How does a helical protein grip a surface that offers few greasy side chains? This site, on a DUF4825 domain-containing protein from Bacillales, consists largely of small and polar residues on helices and loops, beside a strand bearing acidic side chains. A binder must compete with water for all of these polar groups.

The target sequence: MKKISRYICFSMLMLLLLNGCGFNNGGNNSSSQDIFQHKGSVIGDNSAVINIIGQLQRNQEFEELSLETKEKPYGMSLTYGNIDSNITEKEYKEMAIYNATFLFALIDNAEWITFNFDDKYKIDRSQLQDWYDEDLNKFTNEEELETFVQKTIDENKINQLFTKS

The starting design, a 90-residue minibinder: DLYEELKEEVERAIREGKSPEEINQMVSDIISEYLENGDLDPKEARLALLQLRQDLYELLKDNPDDEKYQELYENFTEMFRRLRALEESQ

Backbone model:
């Protein structure tokens, strides 16, 4: 038995403590499935931010993160590419709202997010919370937040958030 | 843990003066081994590579004219696209 095989088995044991079994037959739900494990992260935690983005909408099209943490207000820019040309502007805006809502709910000190597609869509935490009439920090689990976001998007006019100056 | 191994190996290779091509090959070999052994899937590998590239982005902010860091960033971006294509084929 090779030395590398023993070390891999030992490391995988520590990883399996959370999952209970392997997903060798195409199960792609990994140990990072609970996005709210990242609640309370700070924007400077690159790994937490990337793992959150990896569980959000269109994570396959996500290409680049730029964190702005030298001066307040802290924020980030997310660049997406390889997006199907059939996606409508409304769908881009809805995705931006969904993803920003989760990022703000989980990352306490993020104050703005810019989504770069063909166009740029900036969302401020204060504007988003005013639009929802809710403090995003109140949410404690993924199902609660997802239900709230989707219901609000379905019931409200999203263009009010995207008045570009 | 793929990201932690990549971070350690890339940091060592940079200190040793390895070329961007040598570092790119090393990163590709490590990722390929994890994928071939079934230790993770392409999405997990893509996210690990994104974390590594983000570390490099932060180095570029402090050293924006460094051609080696720029080339590494471009190389990791290309590798990221290959991992994404592999992920989509599943």
């Amino acid at each position: 038995m090779k030395k590398i095989s023993r070390y891999i088995c030992f490391s995988m044991l520590m990883l399996l403590l959370l999952n209970g079994c392997g997903f060798n037959n195409g199960g792609n739900n990994s140990s990072s499935q609970d996005i709210f494990q990242h609640k309370g992260s700070v924007i400077g935690d690159n790994s937490a931010v990337i793992n959150i983005i990896g569980q959000l909408q269109r994570n396959q099209e996500f290409e680049e993160l730029s964190l702005e943490t030298k001066e307040k207000p802290y924020g980030m820019s997310l660049t997406y590419g390889n997006i199907d040309s059939n996606i409508t502007e409304k769908e881009y805006k809805e995705m931006a709202i969904y993803n920003a809502t989760f990022l703000f709910a989980l990352i306490d000190n993020a104050e703005w997010i810019t989504f770069n597609f063909d166009d740029k869509y900036k969302i401020d935490r204060s504007q988003l919370q005013d639009w929802y009439d809710e403090d995003l920090n109140k949410f404690t689990n993924e199902e609660e937040l997802e239900t709230f976001v989707q219901k609000t998007i379905d019931e409200n006019k999203i263009n009010q958030l995207f008045t570009k100056s | 843990d793929l990201y932690e191994e990549l971070k350690e190996e890339v940091e060592r290779a940079i200190r040793e003066g390895k070329s961007p091509e040598e570092i790119n090959q090393m990163v590709s070999d490590i990722i390929s081994e994890y994928l071939e052994n079934g230790d993770l899937d392409p999405k997990e590998a893509r996210l690990a590579l994104l974390q590594l590239r983000q570390d490099l982005y932060e180095l570029l902010k402090d050293n924006p004219d460094d051609e080696k860091y720029q080339e590494l960033y471009e190389n990791f971006t290309e590798m990221f696209r290959r991992l994404r294509a592999l992920e989509e084929s599943q």

Every structure and binding effect here comes from computation, and none from measurement. Each variant is compared with the baseline, the best design up to that point.

What happens with methionine in place of Arg53? This arginine, on the binder's third helix, hydrogen-bonds to the backbone of the target's Glu63.

Result: The variant is far less likely to bind, by the model, and cannot be placed reliably on the target. Methionine is long but donates no hydrogen bond, which probably leaves that backbone without a partner.

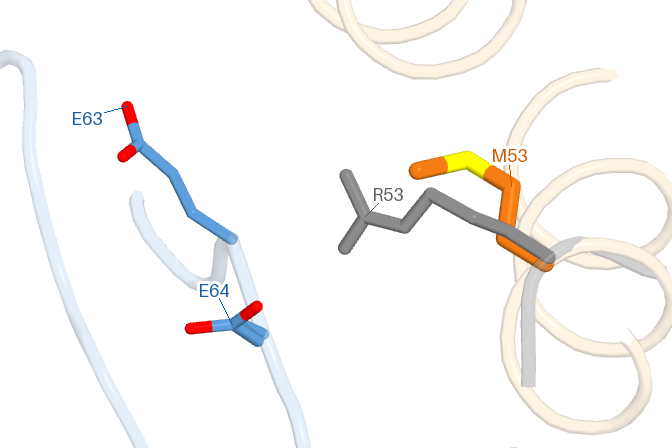
Methionine in place of Arg53, overlaid on the baseline pose near target Glu63 and Glu64, with the old side chain gray, the new one orange and target residues blue. Only one of the repeated predictions is pictured each time, with dashes for its possible hydrogen bonds; the description keeps to bonds found in a majority of the models.

How does glutamine fare in place of Glu87? On the binder's fourth helix, the glutamate lies against the target's Gln60 and hydrogen-bonds to it.

Result: It is far inferior by the score, with no trustworthy pose. Shape is preserved, so the lost charge may be responsible, since a carboxylate accepts hydrogen bonds more strongly than an amide.

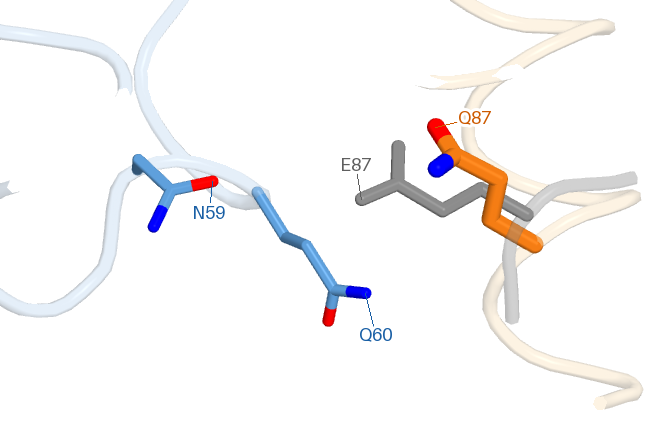
Glutamine in place of Glu87, overlaid near target Asn59 and Gln60.

What about tyrosine in place of Leu50? This third-helix leucine nestles against the target's Ile50 and Phe62.

Result: By the model, binding becomes much less likely, and no dependable complex emerges. The small hydrophobic patch plausibly lacks room for a rigid ring and its polar hydroxyl.

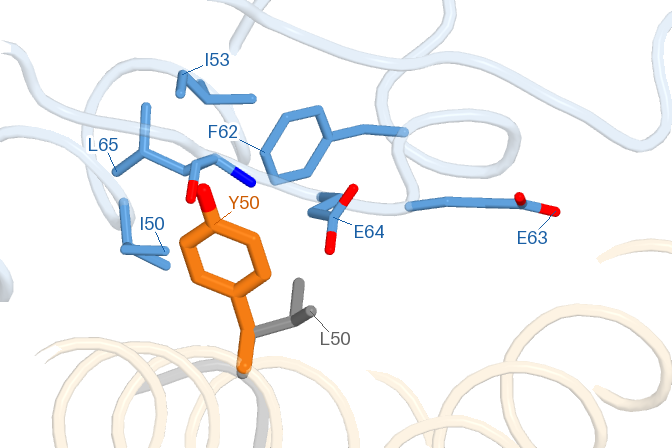
Tyrosine in place of Leu50, overlaid near target Ile50, Phe62 and Leu65.

What does glutamate do in place of Lys43? Early in the binder's third helix, the lysine hydrogen-bonds to the backbone of the target's Gly54.

Result: The score rates it far inferior, and its placement is uncertain. Lysine can donate to a backbone carbonyl, whereas glutamate would face it with oxygens of its own, a likely mismatch.

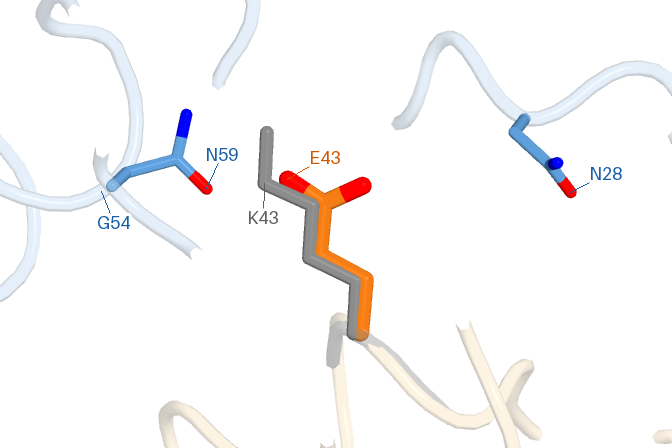
Glutamate in place of Lys43, overlaid near target Asn28, Gly54 and Asn59.

And tyrosine in place of Arg46? One turn further along the binder, this arginine hydrogen-bonds to both the backbone and the side chain of the target's Asn59.

Result: This variant is much less likely to bind, by the model, which finds no convincing pose. One hydroxyl on a stiff ring probably cannot replace arginine's several donors. The starting design remains the baseline.

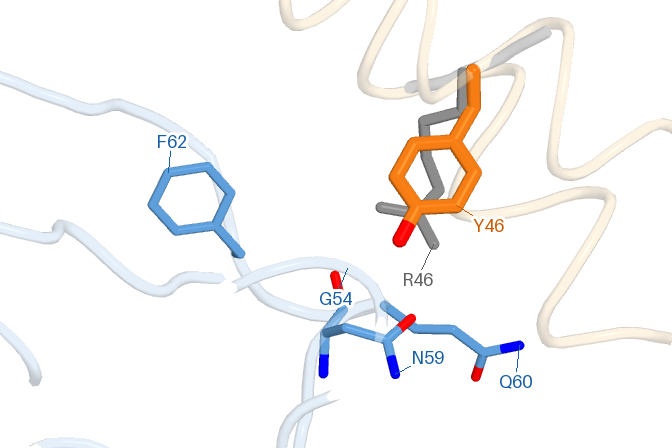
Tyrosine in place of Arg46, overlaid near target Asn59, Gln60 and Phe62.

What follows from valine in place of Leu83? The leucine sits on the binder's fourth helix and has no consistent contact with the target.

Result: The variant is far superior by the score and becomes the baseline. Valine makes no regular contact either, but the pose moves: binder Arg46 now rests against target Gln60, and binder Arg81 forms a salt bridge with target Glu63. The effect looks indirect, perhaps because a smaller side chain lets the helices settle differently.

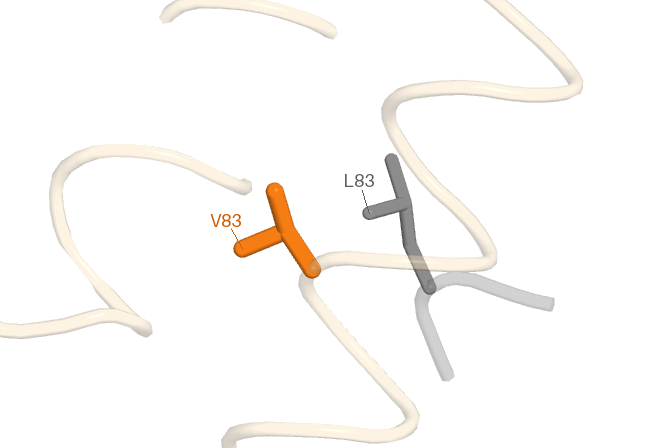
Valine in place of Leu83, with no target residue near enough to draw.

How does phenylalanine compare in place of Tyr73? This fourth-helix tyrosine hydrogen-bonds to the target's Glu64.

Result: Binding is far less likely, by the model. Phenylalanine has no lasting contact, and as the binder moves, its Leu50, Tyr57 and Lys61 lose their respective contacts with target Ile50, Ser66 and Leu67. Only a hydroxyl has gone, suggesting that its bond helps hold the binder along the strand.

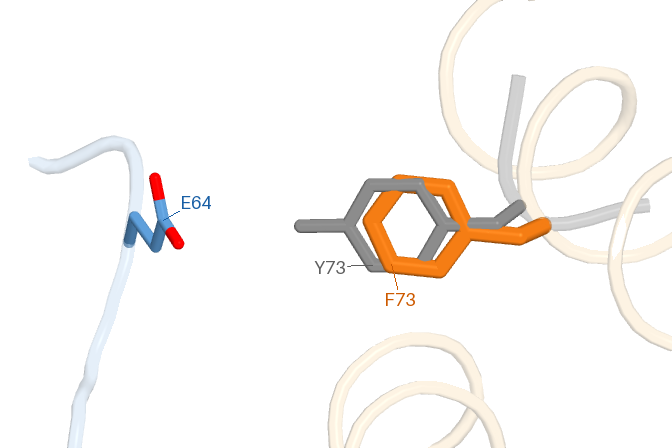
Phenylalanine in place of Tyr73, beside target Glu64.

What happens with leucine in place of Tyr3? From the binder's first helix, the tyrosine only grazes the target's Ser47.

Result: The edit is inferior by the score. Leucine grazes the same serine. In an altered pose, binder Lys7 and Asp55 gain hydrogen bonds to target Ser47 and Asn46 respectively, while binder Tyr57 stops resting on target Ser66. These contacts do not clearly explain the decline.

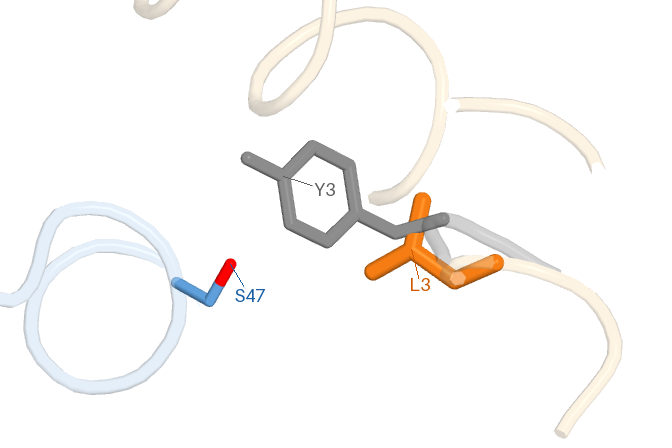
Leucine in place of Tyr3, with the old binder overlaid, beside target Ser47.

What does lysine do in place of Tyr57? This third-helix tyrosine leans on the target's Ser66 and hydrogen-bonds to it.

Result: The model makes this variant more likely to bind, so lysine joins Val83 in the baseline. The pose adjusts, and lysine keeps a bond to target Ser66 while adding a salt bridge to Glu64 and a hydrogen bond to the Leu65 backbone. A flexible, positive side chain seems well matched to this cluster of oxygens.

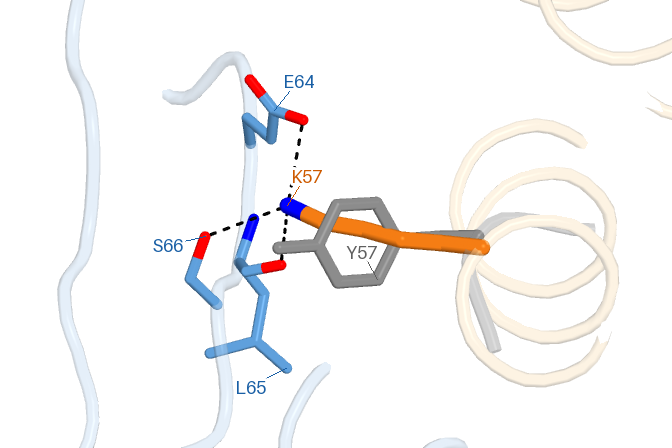
Lysine in place of Tyr57, beside target Glu64, Leu65 and Ser66.

How about asparagine in place of Gln54? In the baseline, this third-helix glutamine touches the target's Asn46, Ile50 and Leu65, and hydrogen-bonds to the Leu65 backbone.

Result: By the score, it is inferior. Asparagine still touches target Asn46 and Ile50, and bonds to Asn46, but loses Leu65 entirely. The binder repositions, its Tyr3, Gln51 and Asp55 gaining contacts with target Ser47, Asn51 and Asn46 respectively. Being one carbon shorter, asparagine apparently cannot reach the strand, and the additions do not compensate.

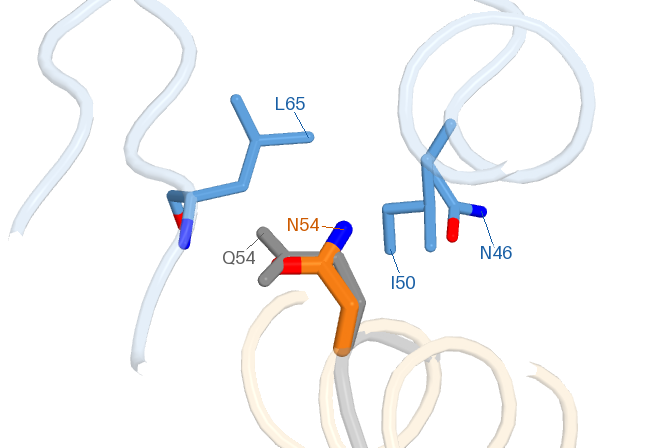
Asparagine in place of Gln54, with the old binder overlaid, near target Asn46, Ile50 and Leu65.

What comes of alanine in place of Glu44? This third-helix glutamate contacts the target's Ser30 in the starting design, but in the baseline only brushes its Asn28.

Result: The variant is about as likely to bind, by the model, and the baseline stands. The pose moves and alanine makes no regular contact, so the glutamate probably contributes little.

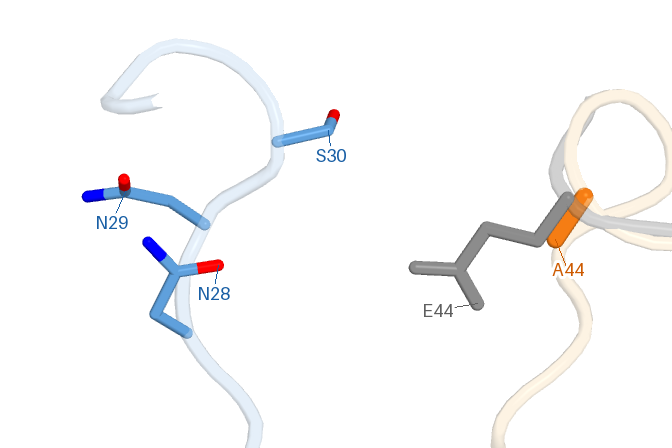
Alanine in place of Glu44, near target Asn28, Asn29 and Ser30.

And histidine in place of Glu88? Near the end of the binder's fourth helix, the glutamate just skims the target's Gln60.

Result: The two are about level by the score, and the edit is not kept. Histidine skims the same residue in a shifted pose. Unlike its neighbor Glu87, this position seems too peripheral for charge to matter much.

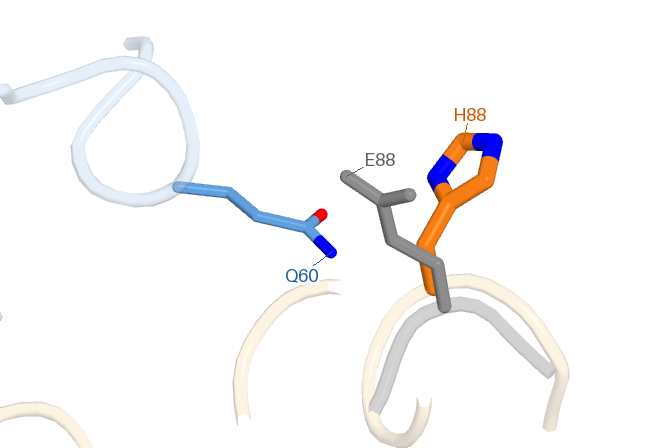
Histidine in place of Glu88, with the old binder overlaid, beside target Gln60.

How does asparagine fare in place of Glu44? The binder's glutamate still has only its faint contact with the target's Asn28.

Result: The score is essentially unchanged, and glutamate stays. The pose moves, and asparagine finds no lasting partner. Together with alanine, this suggests a tolerant position.

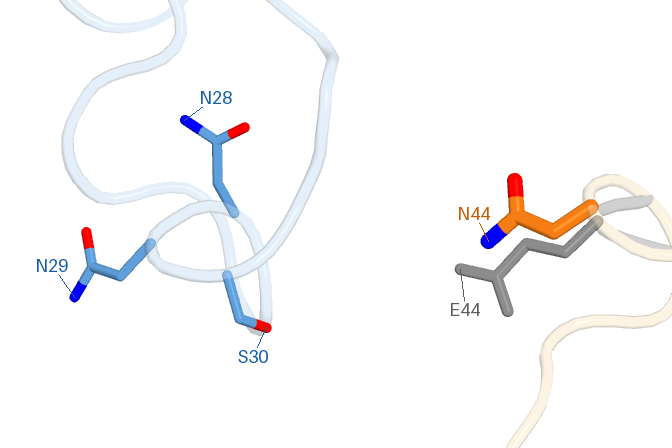
Asparagine in place of Glu44, near target Asn28, Asn29 and Ser30.

What happens with isoleucine in place of Leu47? This third-helix leucine lies against the target's Gly54.

Result: By the model, the variant is more likely to bind, and it becomes the baseline. Isoleucine still covers Gly54, but the binder resettles. Its Tyr3 rests on target Ser47, its Asp55 bonds to target Asn46, and its Gln51 switches its bond from Ser47's side chain to the backbone. Binder Leu50 loses touch with target Ile50. Branching nearer the backbone may suit the flat surface that glycine leaves, though the contacts single out no cause.

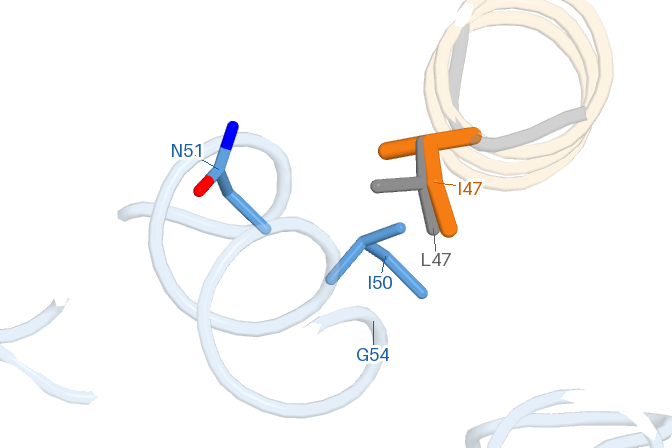
Isoleucine in place of Leu47, with the old binder overlaid, near target Ile50, Asn51 and Gly54.

What does serine do in place of Arg53? In this baseline, the binder's arginine retains its hydrogen bond to the backbone of the target's Glu63.

Result: The variant is inferior by the score. Serine has no consistent contact, and the pose changes. Binder Arg84 comes to lie against target Glu63 but loses its bond to the Gln60 backbone, while binder Tyr73 and Arg81 lose their links to target Glu64 and Glu63. Serine is presumably too short to stand in for arginine.

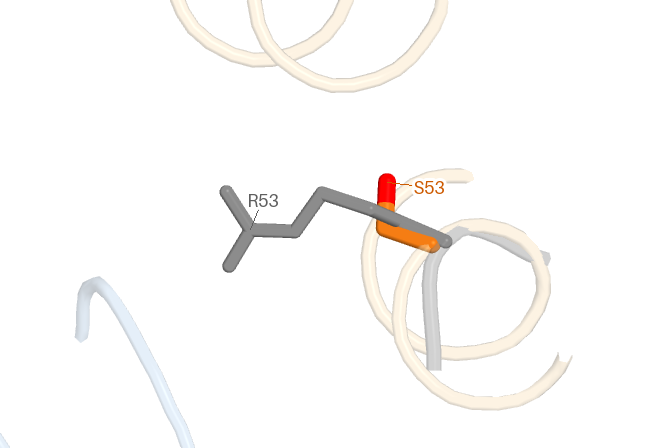
Serine in place of Arg53, with the old binder overlaid and no target residue near enough to draw.

And asparagine in place of Arg53? The edit replaces the same binder contact with the target's Glu63 backbone.

Result: Binding is less likely, by the model. Asparagine makes no regular contact, and in the shifted pose binder Asp55, Tyr73 and Arg81 lose their links to target Asn46, Glu64 and Glu63 respectively. Methionine has length without a donor, while serine and asparagine have donors without length. The position seems to need both, and perhaps the positive charge too.

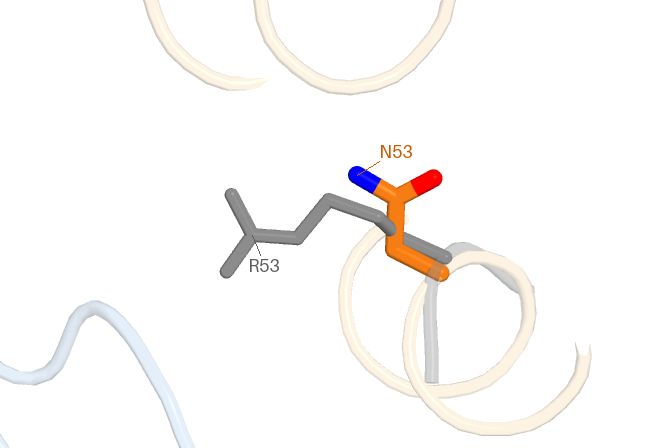
Asparagine in place of Arg53, with the old binder overlaid and no target residue near enough to draw.

The best design overall carries valine in place of Leu83, lysine in place of Tyr57 and isoleucine in place of Leu47. It is far superior to the start by the score, and its interface is predicted with confidence.

The final sequence: DLYEELKEEVERAIREGKSPEEINQMVSDIISEYLENGDLDPKEARIALLQLRQDLKELLKDNPDDEKYQELYENFTEMFRRVRALEESQ

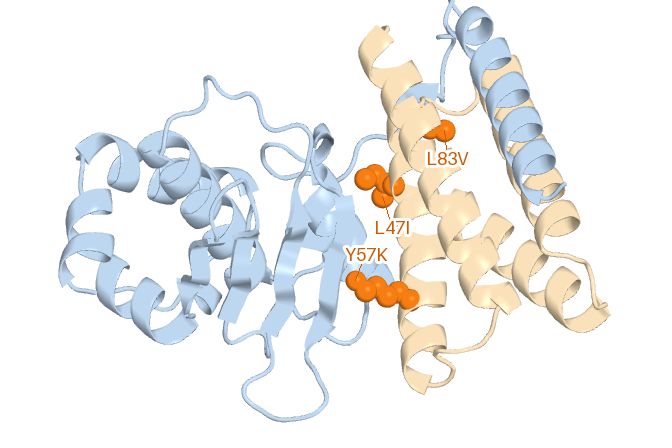
The final complex, with the target pale blue, the binder pale orange and the side chains that differ from the start as orange spheres.

What does this target want from a binder? The predictions favor long, positive hydrogen-bond donors along the third helix: Lys43 for the backbone of target Gly54, Arg46 for Asn59, Arg53 for the Glu63 backbone, and Lys57 for Glu64 through Ser66. They also favor the reach of binder Gln54 toward target Leu65, the hydroxyl of Tyr73 for target Glu64, and the charge of Glu87 for target Gln60. Binder Lys61, Arg81 and Arg84 add polar links in the model, though no variant tests them.

The favored nonpolar residues are aliphatic: binder Ile47 over target Gly54, Leu50 against target Phe62, and Val83, which seems to act indirectly. Binder positions 44 and 88 tolerate the edits tried. The predictions argue against aromatic rings at binder positions 46 and 50, reversing the charge at 43, neutralizing 87, trading Tyr3 for leucine, and shortening side chains or removing donors that reach the target's strand.